A phenylalanine sits on a strand of our target, a bacterial thymidine kinase, with strands of a 63-residue minibinder running along both sides of it. That is the site we are exploring. Everything I say about structure and binding comes from computed predictions, not measurements.

Here is the target: MCLNRRSSILNKKQVAQLGKIADELDTAVLAFGIRTDFQGELFEGSKYLLAWADNLKEIKTVCWCGRKATMVVRLDKEGNIVSQGEQLEIGGNEKYVPLCRAHFNKKKLSN

And here is the starting binder: MIKEFLKNAQYAFIFRVSKKIKSSKYKFIPVFGDGGGIYVFVAVDEDDDDEEIEEAFEIFLEQ

Here is the predicted structure of the unmutated complex.
Amino acid sequence: MCLNRRSSILNKKQVAQLGKIADELDTAVLAFGIRTDFQGELFEGSKYLLAWADNLKEIKTVCWCGRKATMVVRLDKEGNIVSQGEQLEIGGNEKYVPLCRAHFNKKKLSN
Amino acid sequence: MIKEFLKNAQYAFIFRVSKKIKSSKYKFIPVFGDGGGIYVFVAVDEDDDDEEIEEAFEIFLEQ
Repeated sequence: MCLNRRSSILNKKQVAQLGKIADELDTAVLAFGIRTDFQGELFEGSKYLLAWADNLKEIKTVCWCGRKATMVVRLDKEGNIVSQGEQLEIGGNEKYVPLCRAHFNKKKLSN
Repeated sequence: MIKEFLKNAQYAFIFRVSKKIKSSKYKFIPVFGDGGGIYVFVAVDEDDDDEEIEEAFEIFLEQ
């Protein structure tokens, strides 16, 4: 079952509600994703997830260079890095590529 | 389906109550996705009714 009928960026109030729901249902609520957008700016939901979640687990992804990826970039249809735009495109299936910080800063997709 | 949501995930943020939990017989129900940033799942006992979860998330979805 999926309750996601209205896509929006996760906000502070919603993160607070996740904790309350976990308590009311007496079960685990798990949020998965990234901390910063394709420009390296913090998502509001991720800010409060970092602050309020009971446990934080890093999911290892790798940059093309073999280092741990900690950032993401967004690609257009031509395979070029997008530098401007909304944090998320609602309903879009944009291509996101994980990069380490060094290659995120250089905007470099390959050796 | 979970694989698709986790494609770019770099963190799991977990809210858990203090309670004895058996590791078997859980299902993960997707309840929110914001188009690539964060996806939220609830771990529920396979025997539990999904209606209770829908009610708990009704106000959340109004945000």

That phenylalanine is target F32. The binder's first and third strands pair with the target's backbone around it, while its third helix lies against the target helix carrying L18 and I21. Each design makes replacements in the parent sequence, meaning the best binder so far.

## Design 1: F13W, F32R, D34E

Honestly, the F13W, F32R, D34E mutant looks like a step backward in the prediction. On the first strand, W13 keeps the phenylalanine's contacts, including target L49, L50 and L56, and spreads to R35 and S46. R32 adds a hydrogen bond to the backbone of target S8, while E34 gives up target I9 and L88. Crowding or that lost packing could be responsible.

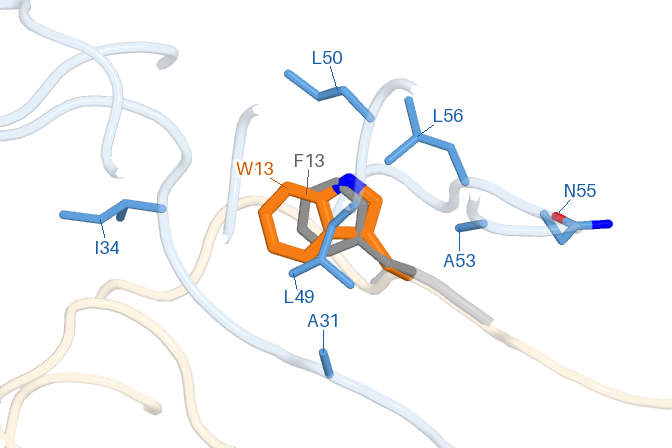
F13W beside target L49, L50 and L56, with the old side chain gray, the new one orange and target residues blue. The close-ups each come from a single predicted structure, whose polar contacts are dashed; the discussion ignores those that don't recur across predictions.

## Design 2: A12V, F15Y, F41Y

Next come A12V, F15Y and F41Y, and the computed verdict is a loss. All three strand positions keep their contacts, with V12 adding target I59 and Y15 adding target A22 and V29. Perhaps the hydroxyl of Y15 suits those greasy surroundings poorly, but we cannot single it out.

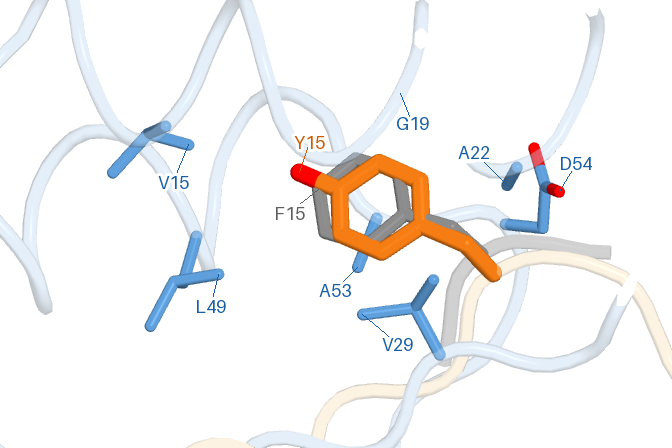
F15Y among target G19, A22, V29, L49 and A53.

## Design 3: Y11E, P30I, G36L

In silico, Y11E with P30I and G36L should lower affinity sharply. No reliable complex emerges, so there are no new contacts to read. In the parent, Y11 rests on target R35 and E58, loop residue G36 only grazes the target, and P30 makes no consistent contact.

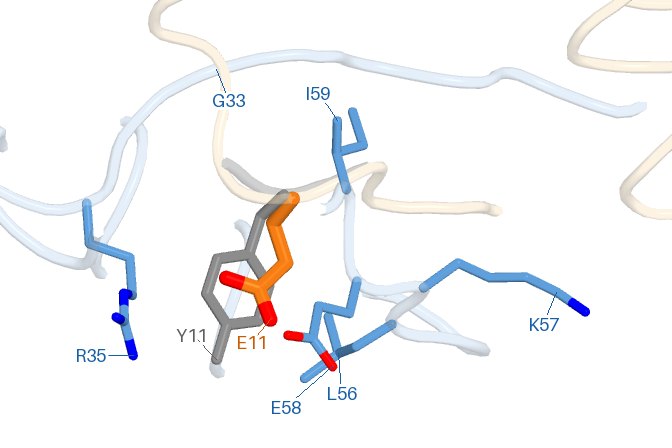
Y11E near target R35, K57 and E58.

## Design 4: F32Y, G37L, F41N

The combination of F32Y, G37L and F41N is likely a setback. Y32 adds a hydrogen bond to the backbone of target L10, and L37 reaches target F43, L88 and Y96. N41 still touches target F32, but trading an aromatic ring for a small polar group may weaken that packing.

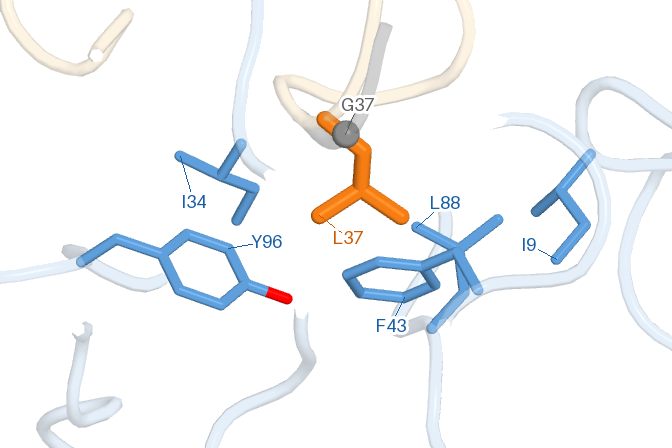
G37L facing target I34, F43, L88 and Y96.

## Design 5: A9S

The A9S mutant looks, in the model, like a step backward. This loop residue still lies against target F32 and G33, and now hydrogen-bonds to the latter's backbone. Next door, binder Q10 trades a bond to target M71 for one to T70. Perhaps the new hydroxyl does not repay the cost of shedding its water.

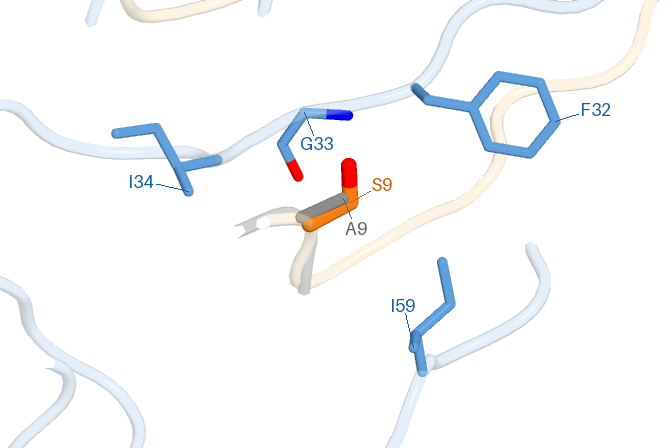
A9S beside target F32 and G33.

## Design 6: Y11F

For Y11F, the predicted verdict is neutral, so the parent stays. The ring still rests on target R35 and E58, and the backbone still pairs with target G33. The hydroxyl seems dispensable in this arrangement.

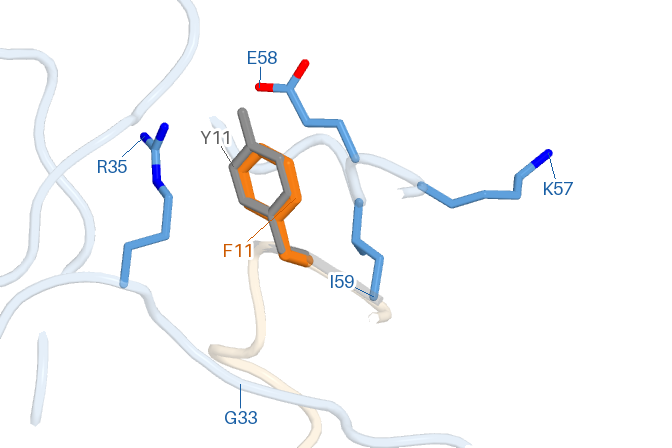
Y11F beside target R35 and E58.

## Design 7: A43V

By calculation, A43V should leave affinity about where it is. Valine keeps the third strand's backbone bonds to target T27 and A28 and adds packing on A28 and L30. That brings no clear benefit, and alanine stays.

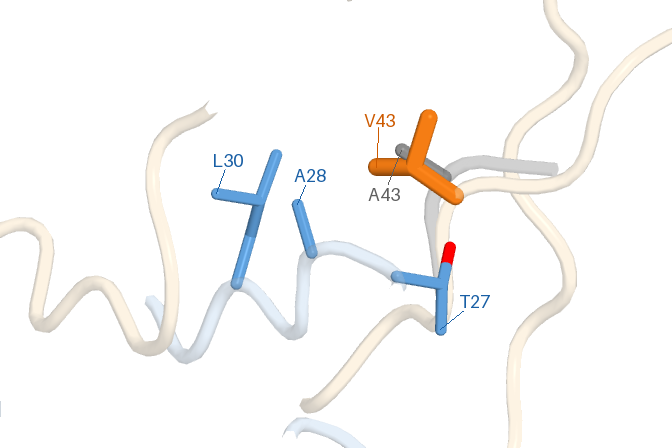
A43V near target T27, A28 and L30.

## Design 8: F28L

F28L is likely a wash. On the second strand, phenylalanine leans on target L30, whereas leucine hardly reaches it, so that contact probably contributes little. We still have the starting sequence as parent.

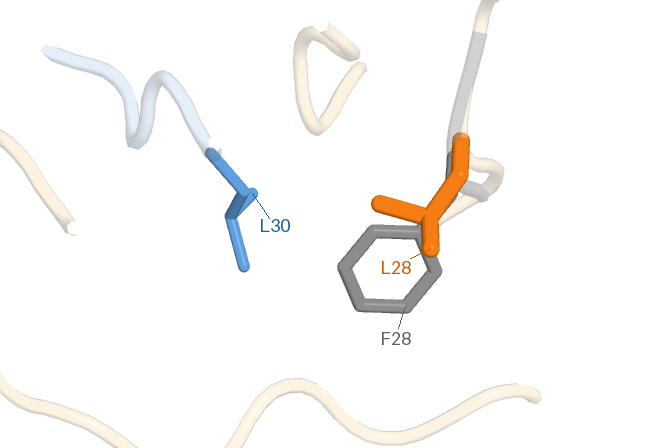
F28L opposite target L30.

## Design 9: F15L, D34Y, L61I

The F15L, D34Y, L61I mutant looks like a big step backward, with no credible complex predicted. In the parent, F15 nestles among target L18, G19, L49, W52 and A53, D34 touches target I9 and L88, and L61 has no regular partner. Leucine may underfill the F15 pocket, though the other replacements could also be to blame.

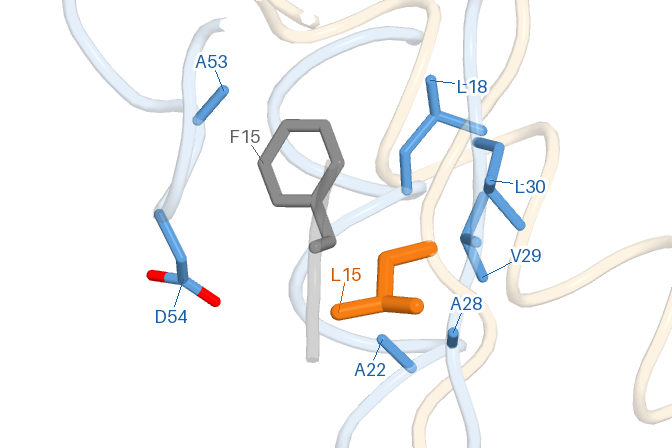
F15L laid onto the parent's pose, near target L18, A22, V29 and A53.

## Design 10: F13A, A43L, F60K

Now take F13A, A43L and F60K, where the computed verdict is a gain. A13 keeps its backbone pairing with target A31, but its packing shrinks to target L49. L43 adds packing on target A28. On the third helix, K60 leaves the phenylalanine's patch around target L10 and L18, lies along I21 and forms a salt bridge with E24.

Lysine suits that spot, offering a greasy stem and a charged tip, but no replacement here is tested alone. All three enter the parent sequence.

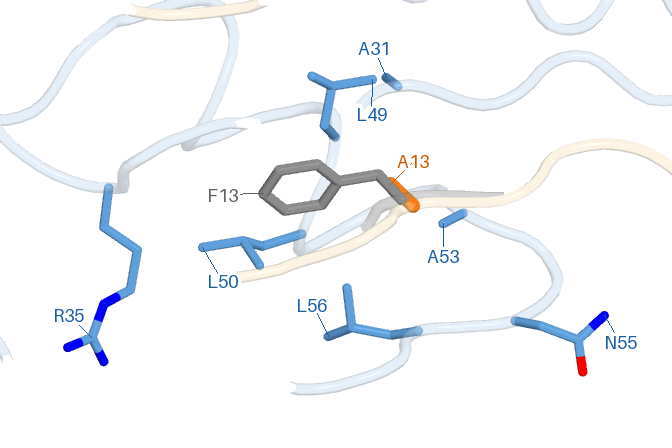
F13A near target A31, L49, L50 and L56.

## Design 11: F15W

In silico, F15W should weaken binding greatly. The model finds no convincing way to dock it. Since this replacement stands alone, I infer that the pocket between target L18, L49 and A53 cannot accommodate the larger double ring.

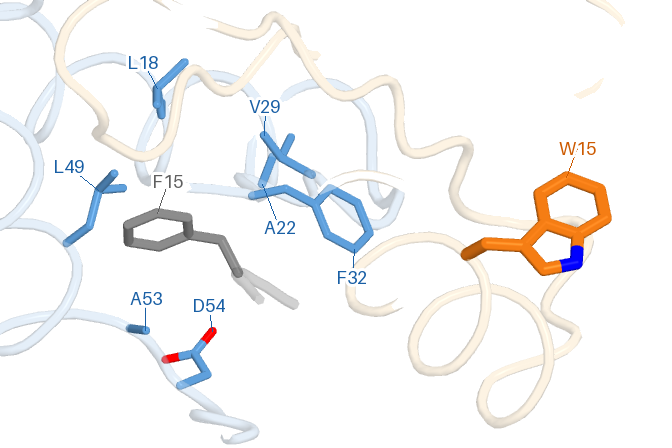
F15W laid onto the parent's pose, near target L18, V29, L49 and A53.

## Design 12: I38F

I38F is likely a setback. On the third strand, isoleucine fits against target L10, G45 and L49. Phenylalanine keeps those and adds target I9, F43 and S46. The ring may be too bulky, or a poorer fit than a branched side chain.

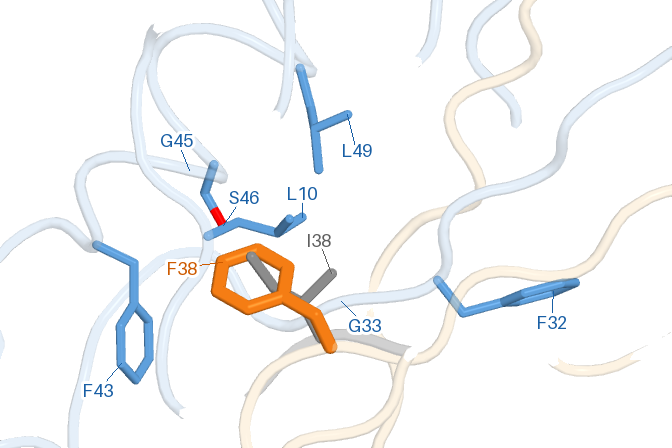
I38F among target L10, F43, G45, S46 and L49.

## Design 13: A56Y

Honestly, the A56Y mutant looks like an improvement in the prediction. From the third helix, alanine only brushes target L25. Tyrosine covers target I21 and L25 and hydrogen-bonds to E24, so it plausibly satisfies both a hydrophobic patch and its polar rim. Y56 joins the parent sequence.

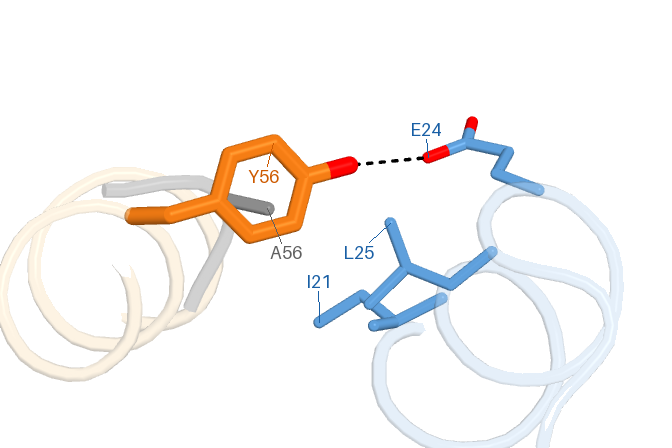
A56Y against target I21, E24 and L25.

## Design 14: A9S, G37I, F41Y

For A9S, G37I and F41Y, the predicted verdict is a loss. S9 again bonds to target G33, I37 reaches target F43, L88 and Y96, and Y41 keeps the old contacts. Meanwhile, binder N8 and Q10 lose hydrogen bonds to target Y96 and T70, respectively. A9S has already fared worse alone, so the other two remain uncertain.

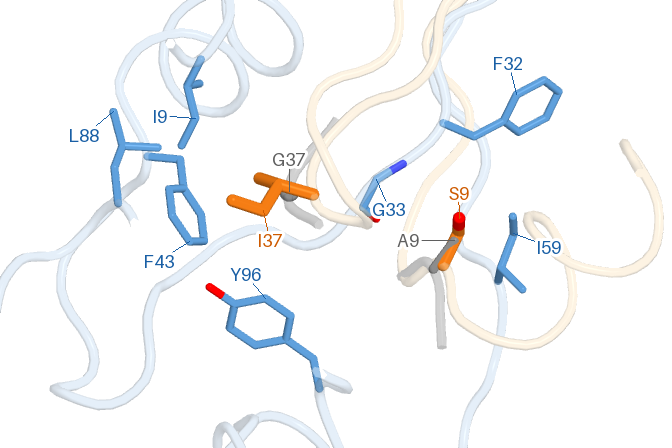
G37I and A9S with target F32, G33, F43, L88 and Y96.

## Design 15: F28P

By calculation, F28P should lower affinity. Proline loses the contact with target L30, which binder L43 picks up. Leucine nearly lost it too without penalty, so I suspect the backbone: proline lacks an amide hydrogen and tends to disrupt strands.

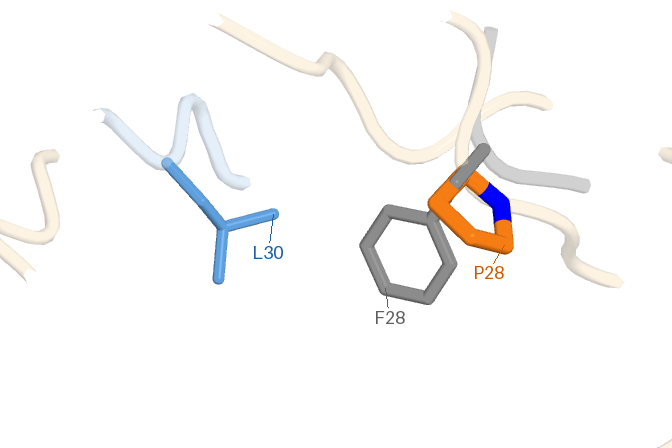
F28P opposite target L30.

## Design 16: Q10D, G36D, E51D

The set of Q10D, G36D and E51D is likely a setback. D10 keeps its strand pairing and gains a salt bridge with target R35, but drops the bond to target T70. D36 only skims target L88, and D51 has no steady partner. Binder K60 also loses its salt bridge with target E24, and the contacts do not settle which change matters.

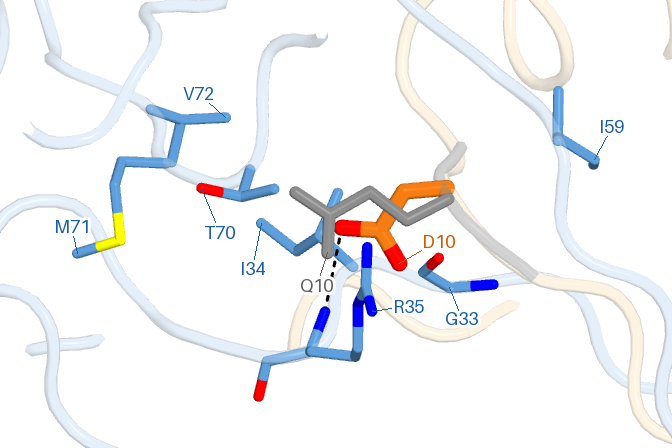
Q10D near target I34, R35, I59 and T70.

## What this target wants

The best binder is design 13, which carries F13A, A43L, A56Y and F60K. It is predicted to be far better than the start, with a confidently modelled interface.

Its sequence is: MIKEFLKNAQYAAIFRVSKKIKSSKYKFIPVFGDGGGIYVFVLVDEDDDDEEIEEYFEIKLEQ

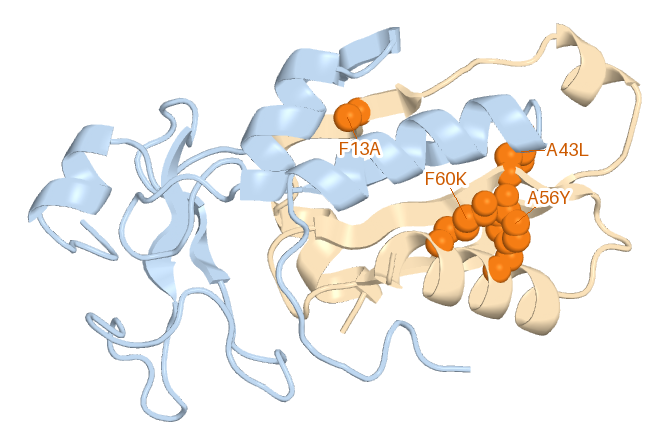
The final complex, target pale blue and binder pale orange, with side chains that differ from the start as orange spheres.

The predictions favor intact backbone pairing, with binder positions 10 to 15 on one side of the target's F32 strand and positions 37 to 43 on the other. Within that frame, they favor phenylalanine at binder position 15 and isoleucine at 38. Position 13 can be small: in the best design, binder Y11 touches target L49, L50 and L56, which F13 once covered.

On the binder's third helix, they favor tyrosine at 56, pairing a ring for target I21 and L25 with a hydroxyl for E24. Lysine at 60 complements the same glutamate, although its own contribution is unproven.

They argue against tryptophan at binder position 15, phenylalanine at 38, serine at 9 and proline at 28. Bulky replacements for binder G37 also fare worse, though they appear only in combinations. Above all, added contacts alone do not promise better predicted binding; the side chain has to suit the shape and chemistry around it.